A nanobody against oyster cytochrome b-c1 complex subunit 7

The surface that this nanobody covered was mostly helical, a patch of hydrophobic side chains interspersed with lysines and arginines. It belonged to subunit 7 of the oyster cytochrome b-c1 complex. Every structure and effect on binding here was a computed estimate, presumably reasonable but never measured.

The target: MAKAVANRSLSYKIKRWMYYKSYFPSLGLWRDDMLRETPFLKEALKRCPREDLEARNYRIARATVLFNNRIQLPEDQWTKLDEDRLYLTPIMKQIQKEVKEREEYEKSK

The starting nanobody: QLQLVESGGGLVQAGGSMRLSCAASRNIDDYLVGWHRQAPGKQRELVAVIFRVGLNYADSVKGRFTISRDNTKNTVYLQMNSLKVEDTAVYYCLAYELDDDELYWGQGTQVTVSS

Backbone model:
Amino acid sequence: MAKAVANRSLSYKIKRWMYYKSYFPSLGLWRDDMLRETPFLKEALKRCPREDLEARNYRIARATVLFNNRIQLPEDQWTKLDEDRLYLTPIMKQIQKEVKEREEYEKSK
Amino acid sequence: QLQLVESGGGLVQAGGSMRLSCAASRNIDDYLVGWHRQAPGKQRELVAVIFRVGLNYADSVKGRFTISRDNTKNTVYLQMNSLKVEDTAVYYCLAYELDDDELYWGQGTQVTVSS
């Protein structure tokens, strides 16, 4: 959002090239849909707002069908970098912070 | 703070082969990794991208170049076959960290193809 608008630099252009040349936008997936299944991700999904979780589930289900049939969306329907919101990343970072804080507390006991 | 170090460049005759390596300082499974190149006086050009099982190539290198990775070594490779003089460029490894929206560059490695 604000980061995407402010980041119209050369690095932004390169990110756009790499983003649209990767496979996942052609399947309608967002960046945070691509996160690996880890304990941090599993916890983040429990905290994820229902609306974001339902949208994620739809995108993954659609992508699975497209992938299994070896097809891509029409190019005008590919996920756009400017509309791709990092909806799990902040939650995962908060969880990581909480784990670090708990570990520090346990050491000080 | 991801560090990328390219290697494998040098001088090669047209029709020859060369493999570039990009060693990452940590695990890159969640990174969008690719190779760009810039020839003197030319705009930079995306050569190849790898993310998970997804691969893509520039039309100019399809069928000649292969991108791959070895996750146990945190390394991405670019195998370049049937090299042409127009492949002469500095080749850069790039990694795009999707969750932090950050782009990392290597220092580049020179590839020179002589006729």
């Amino acid at each position: 959002m604000a980061k995407a608008v402010a980041n119209r630099s050369l690095s932004y252009k390169i990110k756009r090239w790499m983003y649209y040349k990767s496979y996942f936008p052609s399947l309608g997936l967002w960046r945070d849909d691509m996160l690996r299944e880890t304990p941090f991700l599993k916890e983040a999904l429990k905290r994820c707002p229902r609306e974001d979780l339902e949208a994620r589930n739809y995108r993954i289900a659609r992508a699975t069908v497209l992938f299994n049939n070896r097809i891509q969306l029409p190019e005008d329907q590919w996920t756009k970098l400017d509309e791709d919101r990092l909806y799990l990343t902040p939650i995962m970072k908060q969880i990581q912070k909480e784990v670090k804080e708990r570990e520090e507390y346990e050491k000080s006991k | 703070q991801l560090q990328l170090v390219e290697s494998g460049g040098g001088l090669v005759q047209a029709g020859g082969s060369m493999r570039l390596s990009c060693a990452a300082s940590r695990n890159i499974d969640d990174y969008l990794v690719g190779w760009h190149r810039q020839a003197p006086g030319k705009q930079r050009e995306l050569v190849a991208v790898i993310f998970r099982v997804g691969l893509n190539y520039a039309d100019s290198v399809k069928g000649r170049f292969t991108i791959s990775r070895d996750n146990t070594k945190n390394t991405v490779y670019l195998q370049m076959n049937s090299l042409k003089v127009e492949d002469t460029a500095v080749y850069y490894c790039l990694a795009y960290e999707l969750d932090d929206d950050e782009l990392y560059w290597g220092q580049g490695t020179q590839v020179t193809v002589s006729s």

Numbering ran sequentially along each chain, without an antibody scheme. Each mutant was built from and compared with the working design, the best so far.

The first mutant had glutamate in place of Val49 and aspartate in place of Glu102, and it came out behind in the prediction. Val49 had rested against target Lys21, whereas Glu49 met target Tyr58 and Arg62 in a different binding pose. Position 102 lost its marginal contact with target Lys15.

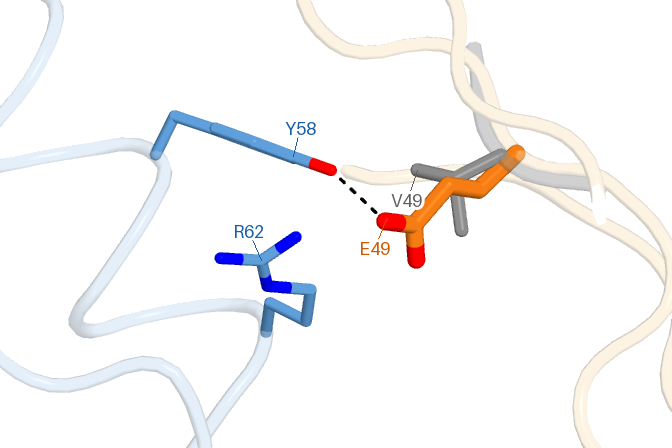
Glutamate (orange) in place of Val49 (gray), with target Tyr58 and Arg62 (blue) and the old binder laid onto the new pose. Each close-up shows one of several predicted models, with close polar atoms joined by dashes; the text goes by what most predictions agree on, which may be fewer bonds.

Tryptophan in place of both Tyr96 and Asp101 scored below the working design. Both rings reached target Leu81, but the salt bridge from position 101 to target Lys15 vanished. The added bulk may not have repaid the lost charge pair.

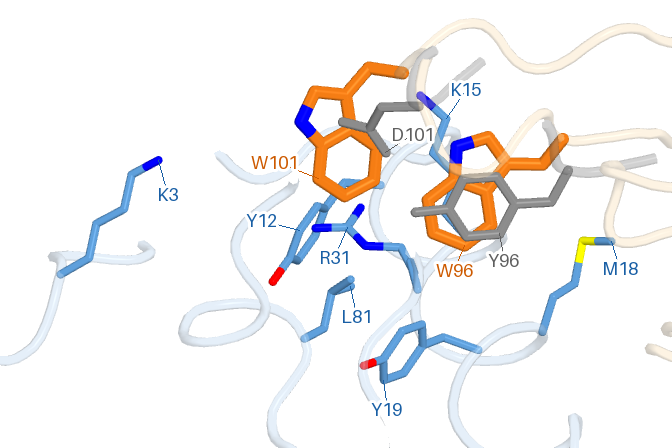
Tryptophans in place of Tyr96 and Asp101, with target Lys15, Tyr19 and Leu81.

With threonine in place of Val49 and isoleucine in place of Phe51, the nanobody fell far behind. Val49 had met target Lys21, and Phe51 had lain against target Phe24 and Met34. The mutant could not be placed reliably, so no new contacts explained the drop.

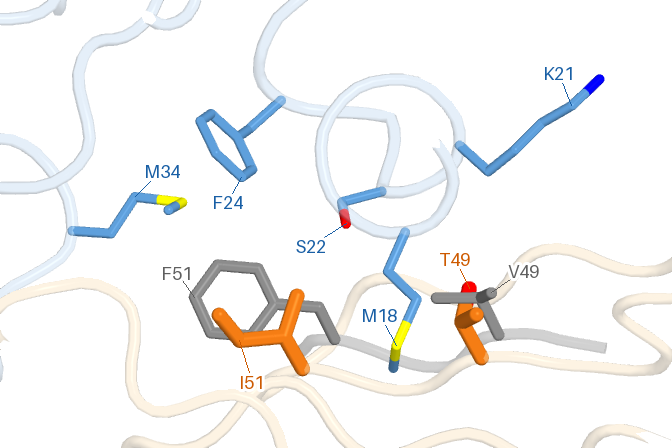
Threonine in place of Val49 and isoleucine in place of Phe51, with target Lys21, Phe24 and Met34.

Proline in place of Leu32, with tyrosine in place of Phe51, came out ahead and became the working design. Pro32 kept leucine's contact with target Ser22 but gave up Met18. Tyr51 retained target Phe24 and Met34 and added Ser22, plausibly suiting a partly polar site. Neither swap could be credited alone.

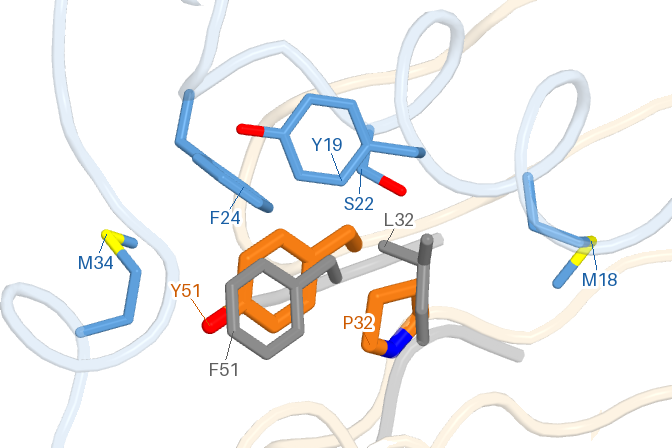
Proline in place of Leu32 and tyrosine in place of Phe51, with target Ser22, Phe24 and Met34.

A mutant with tyrosine in place of Asp30 and glutamate in place of Asp99 scored below that design. Tyr30 still touched target Arg36 but could not form the salt bridge. Glu99 stayed against target Leu35 but lost a backbone hydrogen bond to target Thr89. Either loss could have mattered.

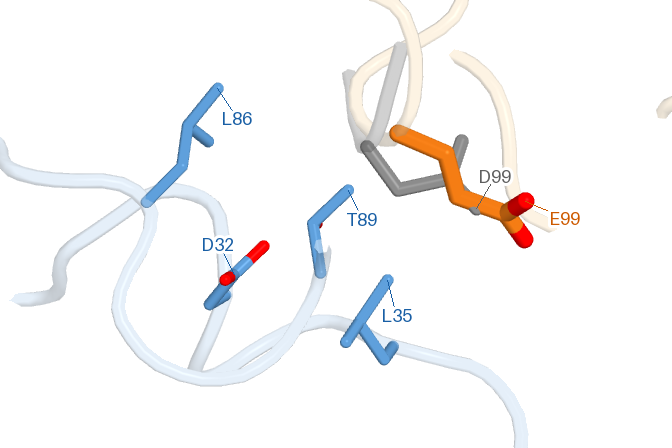
Glutamate in place of Asp99, with target Leu35 and Thr89.

Serine in place of both Asn56 and Leu103 came out far behind. Ser56 preserved the contacts with target Lys21. Leu103, however, had leaned on target Ile14 and Lys15, and the small, polar Ser103 only grazed target Ser11, making this swap the likelier cause.

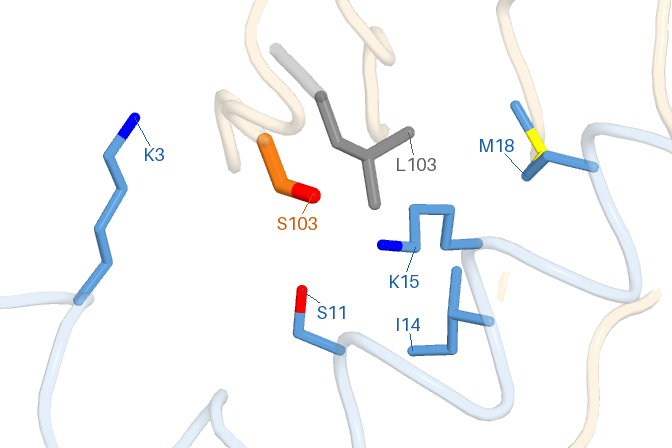
Serine in place of Leu103, with target Ser11, Ile14 and Lys15.

Glutamine in place of Leu103 scored far below the working design, with no dependable pose. This single swap suggested that target Ile14 and the carbon chain of Lys15 needed a hydrophobic partner.

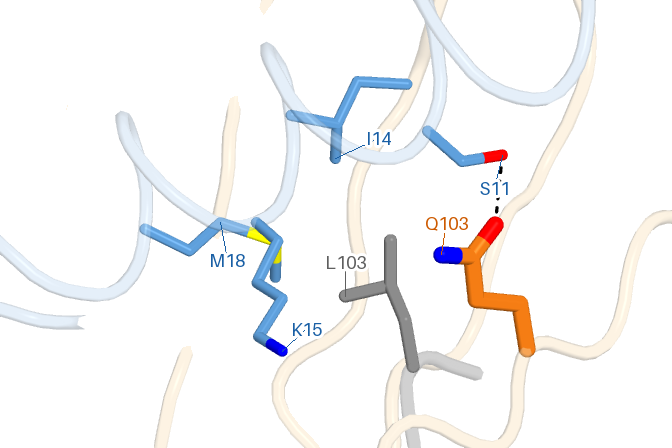
Glutamine in place of Leu103, with target Ile14 and Lys15.

Threonine in place of Pro32 left the nanobody far behind. Proline had sat against target Ser22, while threonine only brushed target Met18, and the pose shifted. Binder Arg52 gained a salt bridge to target Asp32, but binder Asp30 lost its bridge to target Arg36. Proline's rigid ring may have been holding CDR1, the first binding loop, in shape.

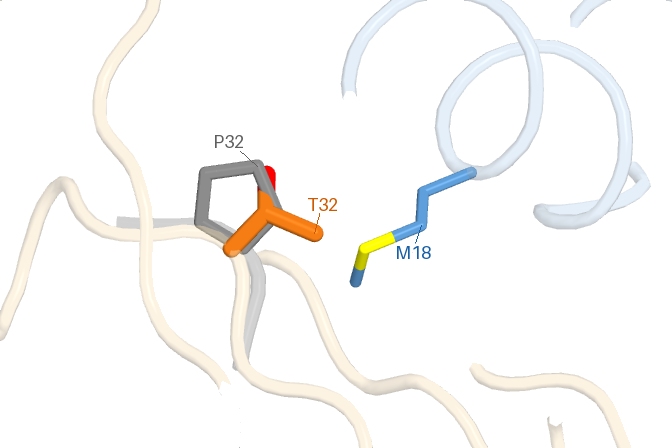
Threonine in place of Pro32, with target Met18 and the old binder laid onto the new pose.

Phenylalanine in place of Asp99 scored above the working design and was carried forward. Aspartate had touched target Leu35 and made a backbone hydrogen bond to Thr89. The ring instead lay across target Arg31, Met34 and Leu35, and covering their nonpolar atoms probably outweighed the lost bond.

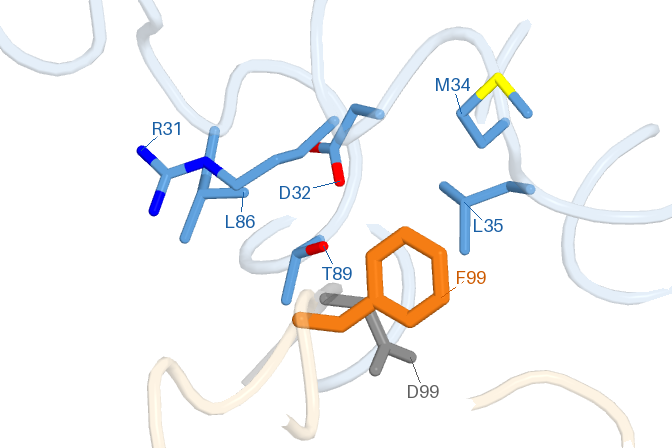
Phenylalanine in place of Asp99, with target Arg31, Met34, Leu35 and Thr89.

Phenylalanine in place of Tyr96, with asparagine in place of Asp101, came out about level and was not kept. Position 96 lost target Tyr19, and position 101 traded salt bridges with target Lys15 and Arg31 for a backbone hydrogen bond to Lys15. Those bridges seemed dispensable, at least in this pairing.

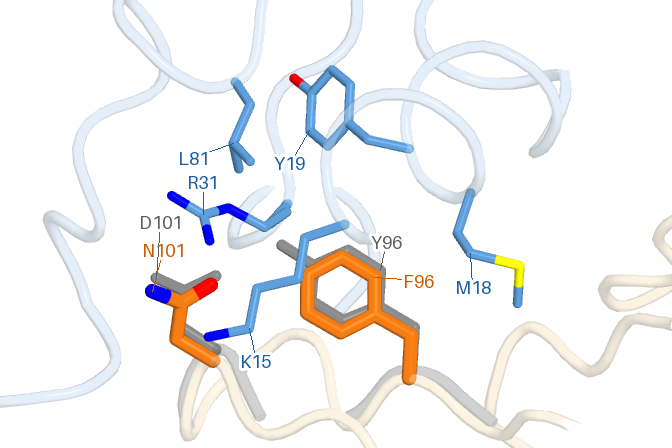
Phenylalanine in place of Tyr96 and asparagine in place of Asp101, with target Lys15, Tyr19 and Arg31.

The prediction put tyrosine in place of Pro32, with valine in place of Leu103, far behind. The old residues had met target Ser22 and the patch around Ile14, respectively. The mutant's placement was too uncertain to interpret, and either swap could have been responsible.

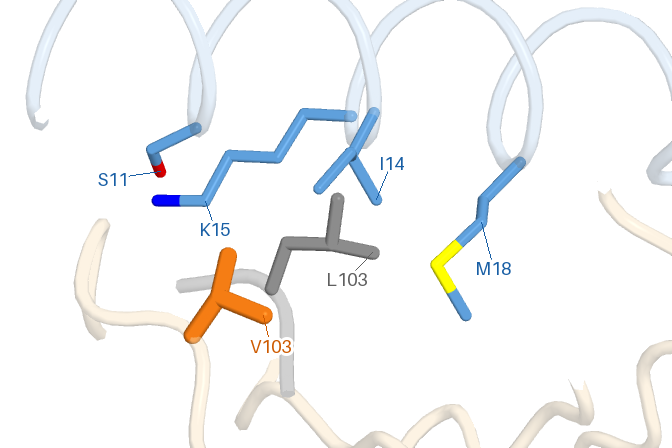
Valine in place of Leu103, with target Ser11, Ile14 and Lys15.

Glutamine in place of Asp30 and asparagine in place of Gly54 scored roughly even with the working design, which stayed. Asn54 settled against target Tyr23, which glycine had hardly reached. Gln30 touched target Arg36 without a salt bridge, but binder Asp29 took that bridge over, perhaps compensating.

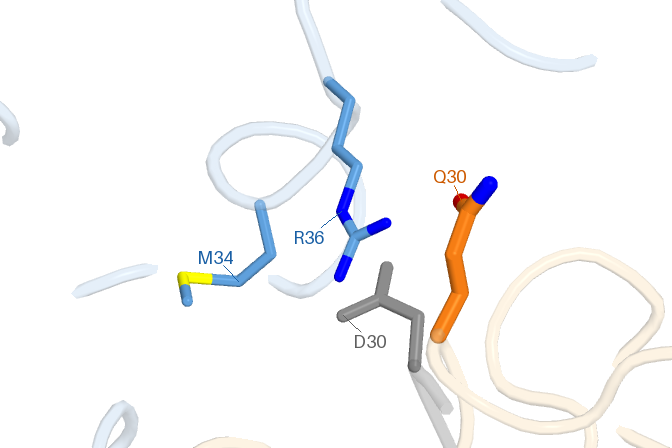
Glutamine in place of Asp30, with target Met34 and Arg36.

With glutamine in place of Pro32, the mutant came out far behind. Where proline had simply touched target Ser22, glutamine hydrogen-bonded to it and to the backbone of target Met18. Yet binder Tyr51, Val53 and Tyr96 each lost a contact. New hydrogen bonds apparently could not replace proline's shape.

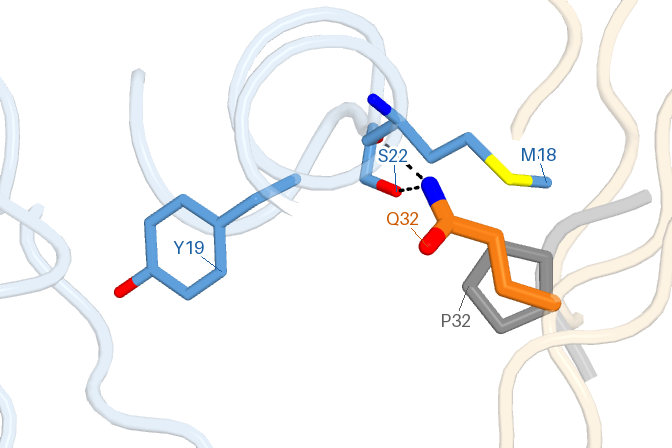
Glutamine in place of Pro32, with target Met18, Tyr19 and Ser22.

Asparagine in place of Val49, with phenylalanine in place of Gly54, scored above the working design and replaced it. Valine had touched target Met18 and Lys21; asparagine stayed against Lys21 and hydrogen-bonded to its backbone and to target Ser22. Phe54 supplied a ring against target Tyr23 and Phe67, where glycine had offered no side chain. Both matches looked sensible, though their contributions were not separated.

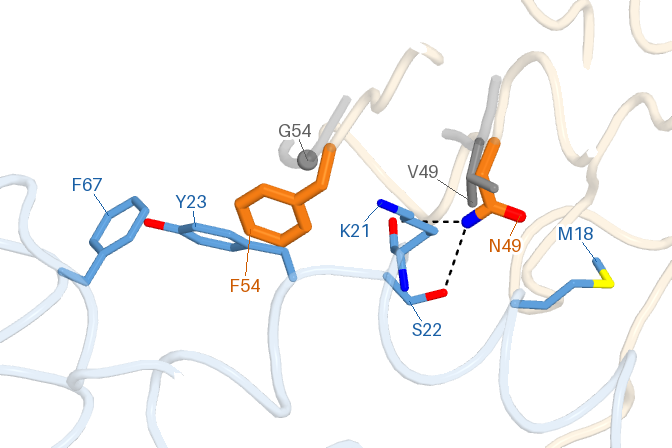
Asparagine in place of Val49 and phenylalanine in place of Gly54, with target Lys21, Ser22, Tyr23 and Phe67.

Histidine in place of Tyr51 came out behind. It touched the same target residues, Ser22, Phe24 and Met34, although binder His36 lost target Met18 and binder Arg52 no longer lay against Met34. The smaller, more polar ring may have filled the site less well.

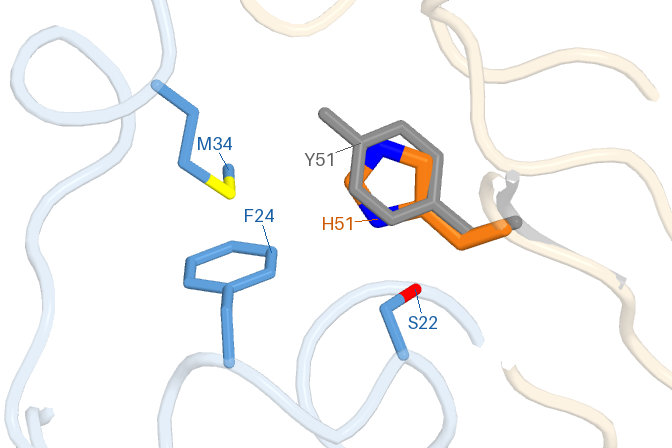
Histidine in place of Tyr51, with target Ser22, Phe24 and Met34.

A mutant carrying tyrosine in place of Arg52 and methionine in place of Phe54 scored below the working design. Tyr52 removed a positive charge close to target Arg36, but also arginine's hydrogen bond to the backbone of target Met34. Met54 kept target Tyr23 and lost Phe67. These losses presumably exceeded any relief from repulsion.

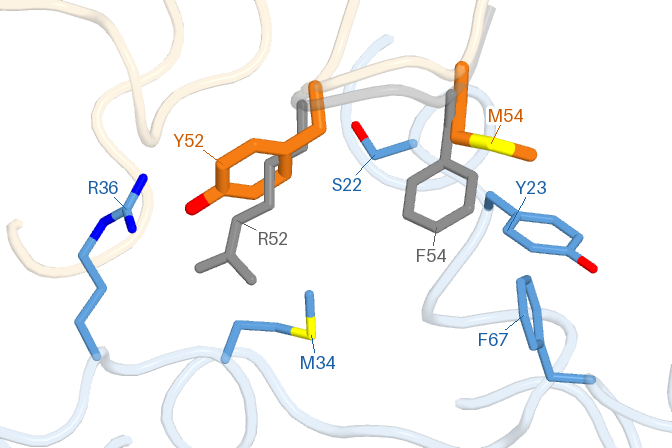
Tyrosine in place of Arg52 and methionine in place of Phe54, with target Tyr23, Met34, Arg36 and Phe67.

Isoleucine in place of Leu94, with tryptophan in place of Leu98, fell behind in the prediction. Ile94 kept target Ile14 and Met18, and Trp98 added target Met34 to Phe24 and Arg31. Binder Phe99, however, moved from target Arg31 and Leu35 to Thr89 and Lys93, possibly crowded out by its larger neighbor.

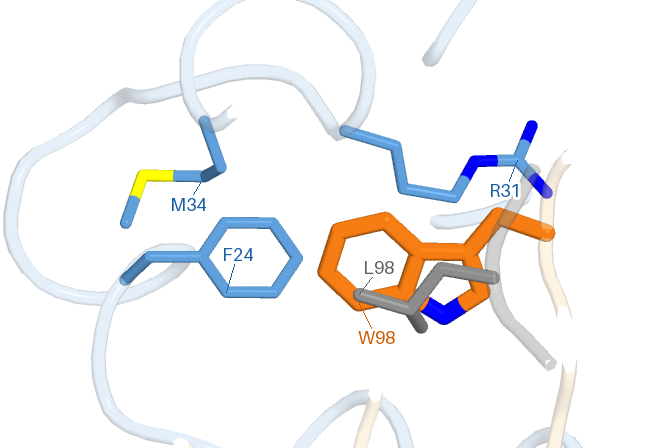
Tryptophan in place of Leu98, with target Phe24, Arg31 and Met34.

Methionine in place of Ala95 came out about level and was not adopted. Either side chain only skimmed target Met18, so the extra length seemed to offer little.

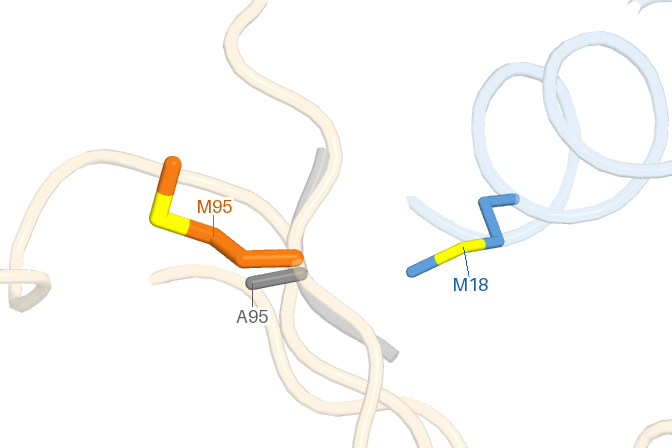
Methionine in place of Ala95, with target Met18.

The best design overall carried Pro32, Asn49, Tyr51, Phe54 and Phe99. It scored far above the start, and its interface was predicted with confidence.

Its sequence: QLQLVESGGGLVQAGGSMRLSCAASRNIDDYPVGWHRQAPGKQRELVANIYRVFLNYADSVKGRFTISRDNTKNTVYLQMNSLKVEDTAVYYCLAYELFDDELYWGQGTQVTVSS

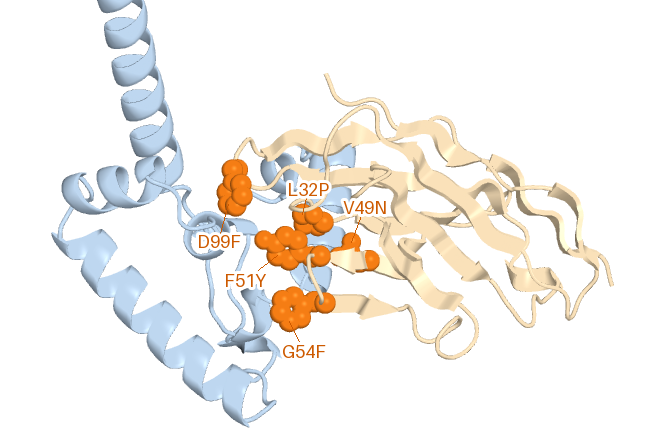
The whole final complex, with the target pale blue, the binder pale orange and the side chains that differ from the start as orange spheres.

Taken together, the predictions favored a binder with aromatic side chains on the target's nonpolar surfaces: Phe99 against Arg31 and Leu35, Tyr51 against Phe24 and Met34, and Phe54 against Tyr23 and Phe67. Only Phe99 was a gain made by a single swap. They also favored a hydrophobic leucine at binder position 103, beside target Ile14, and a rigid proline at 32. Among polar contacts, the preferred design bonded Asn49 to target Lys21 and Ser22, and Arg52 to the backbone of target Met34, while binder positions 30 and 101 tolerated neutral amides in paired swaps. The changes to avoid, on this computed evidence, were above all replacing Pro32 or making position 103 polar, then histidine at 51 and, less certainly, tryptophans at 96, 98 or 101.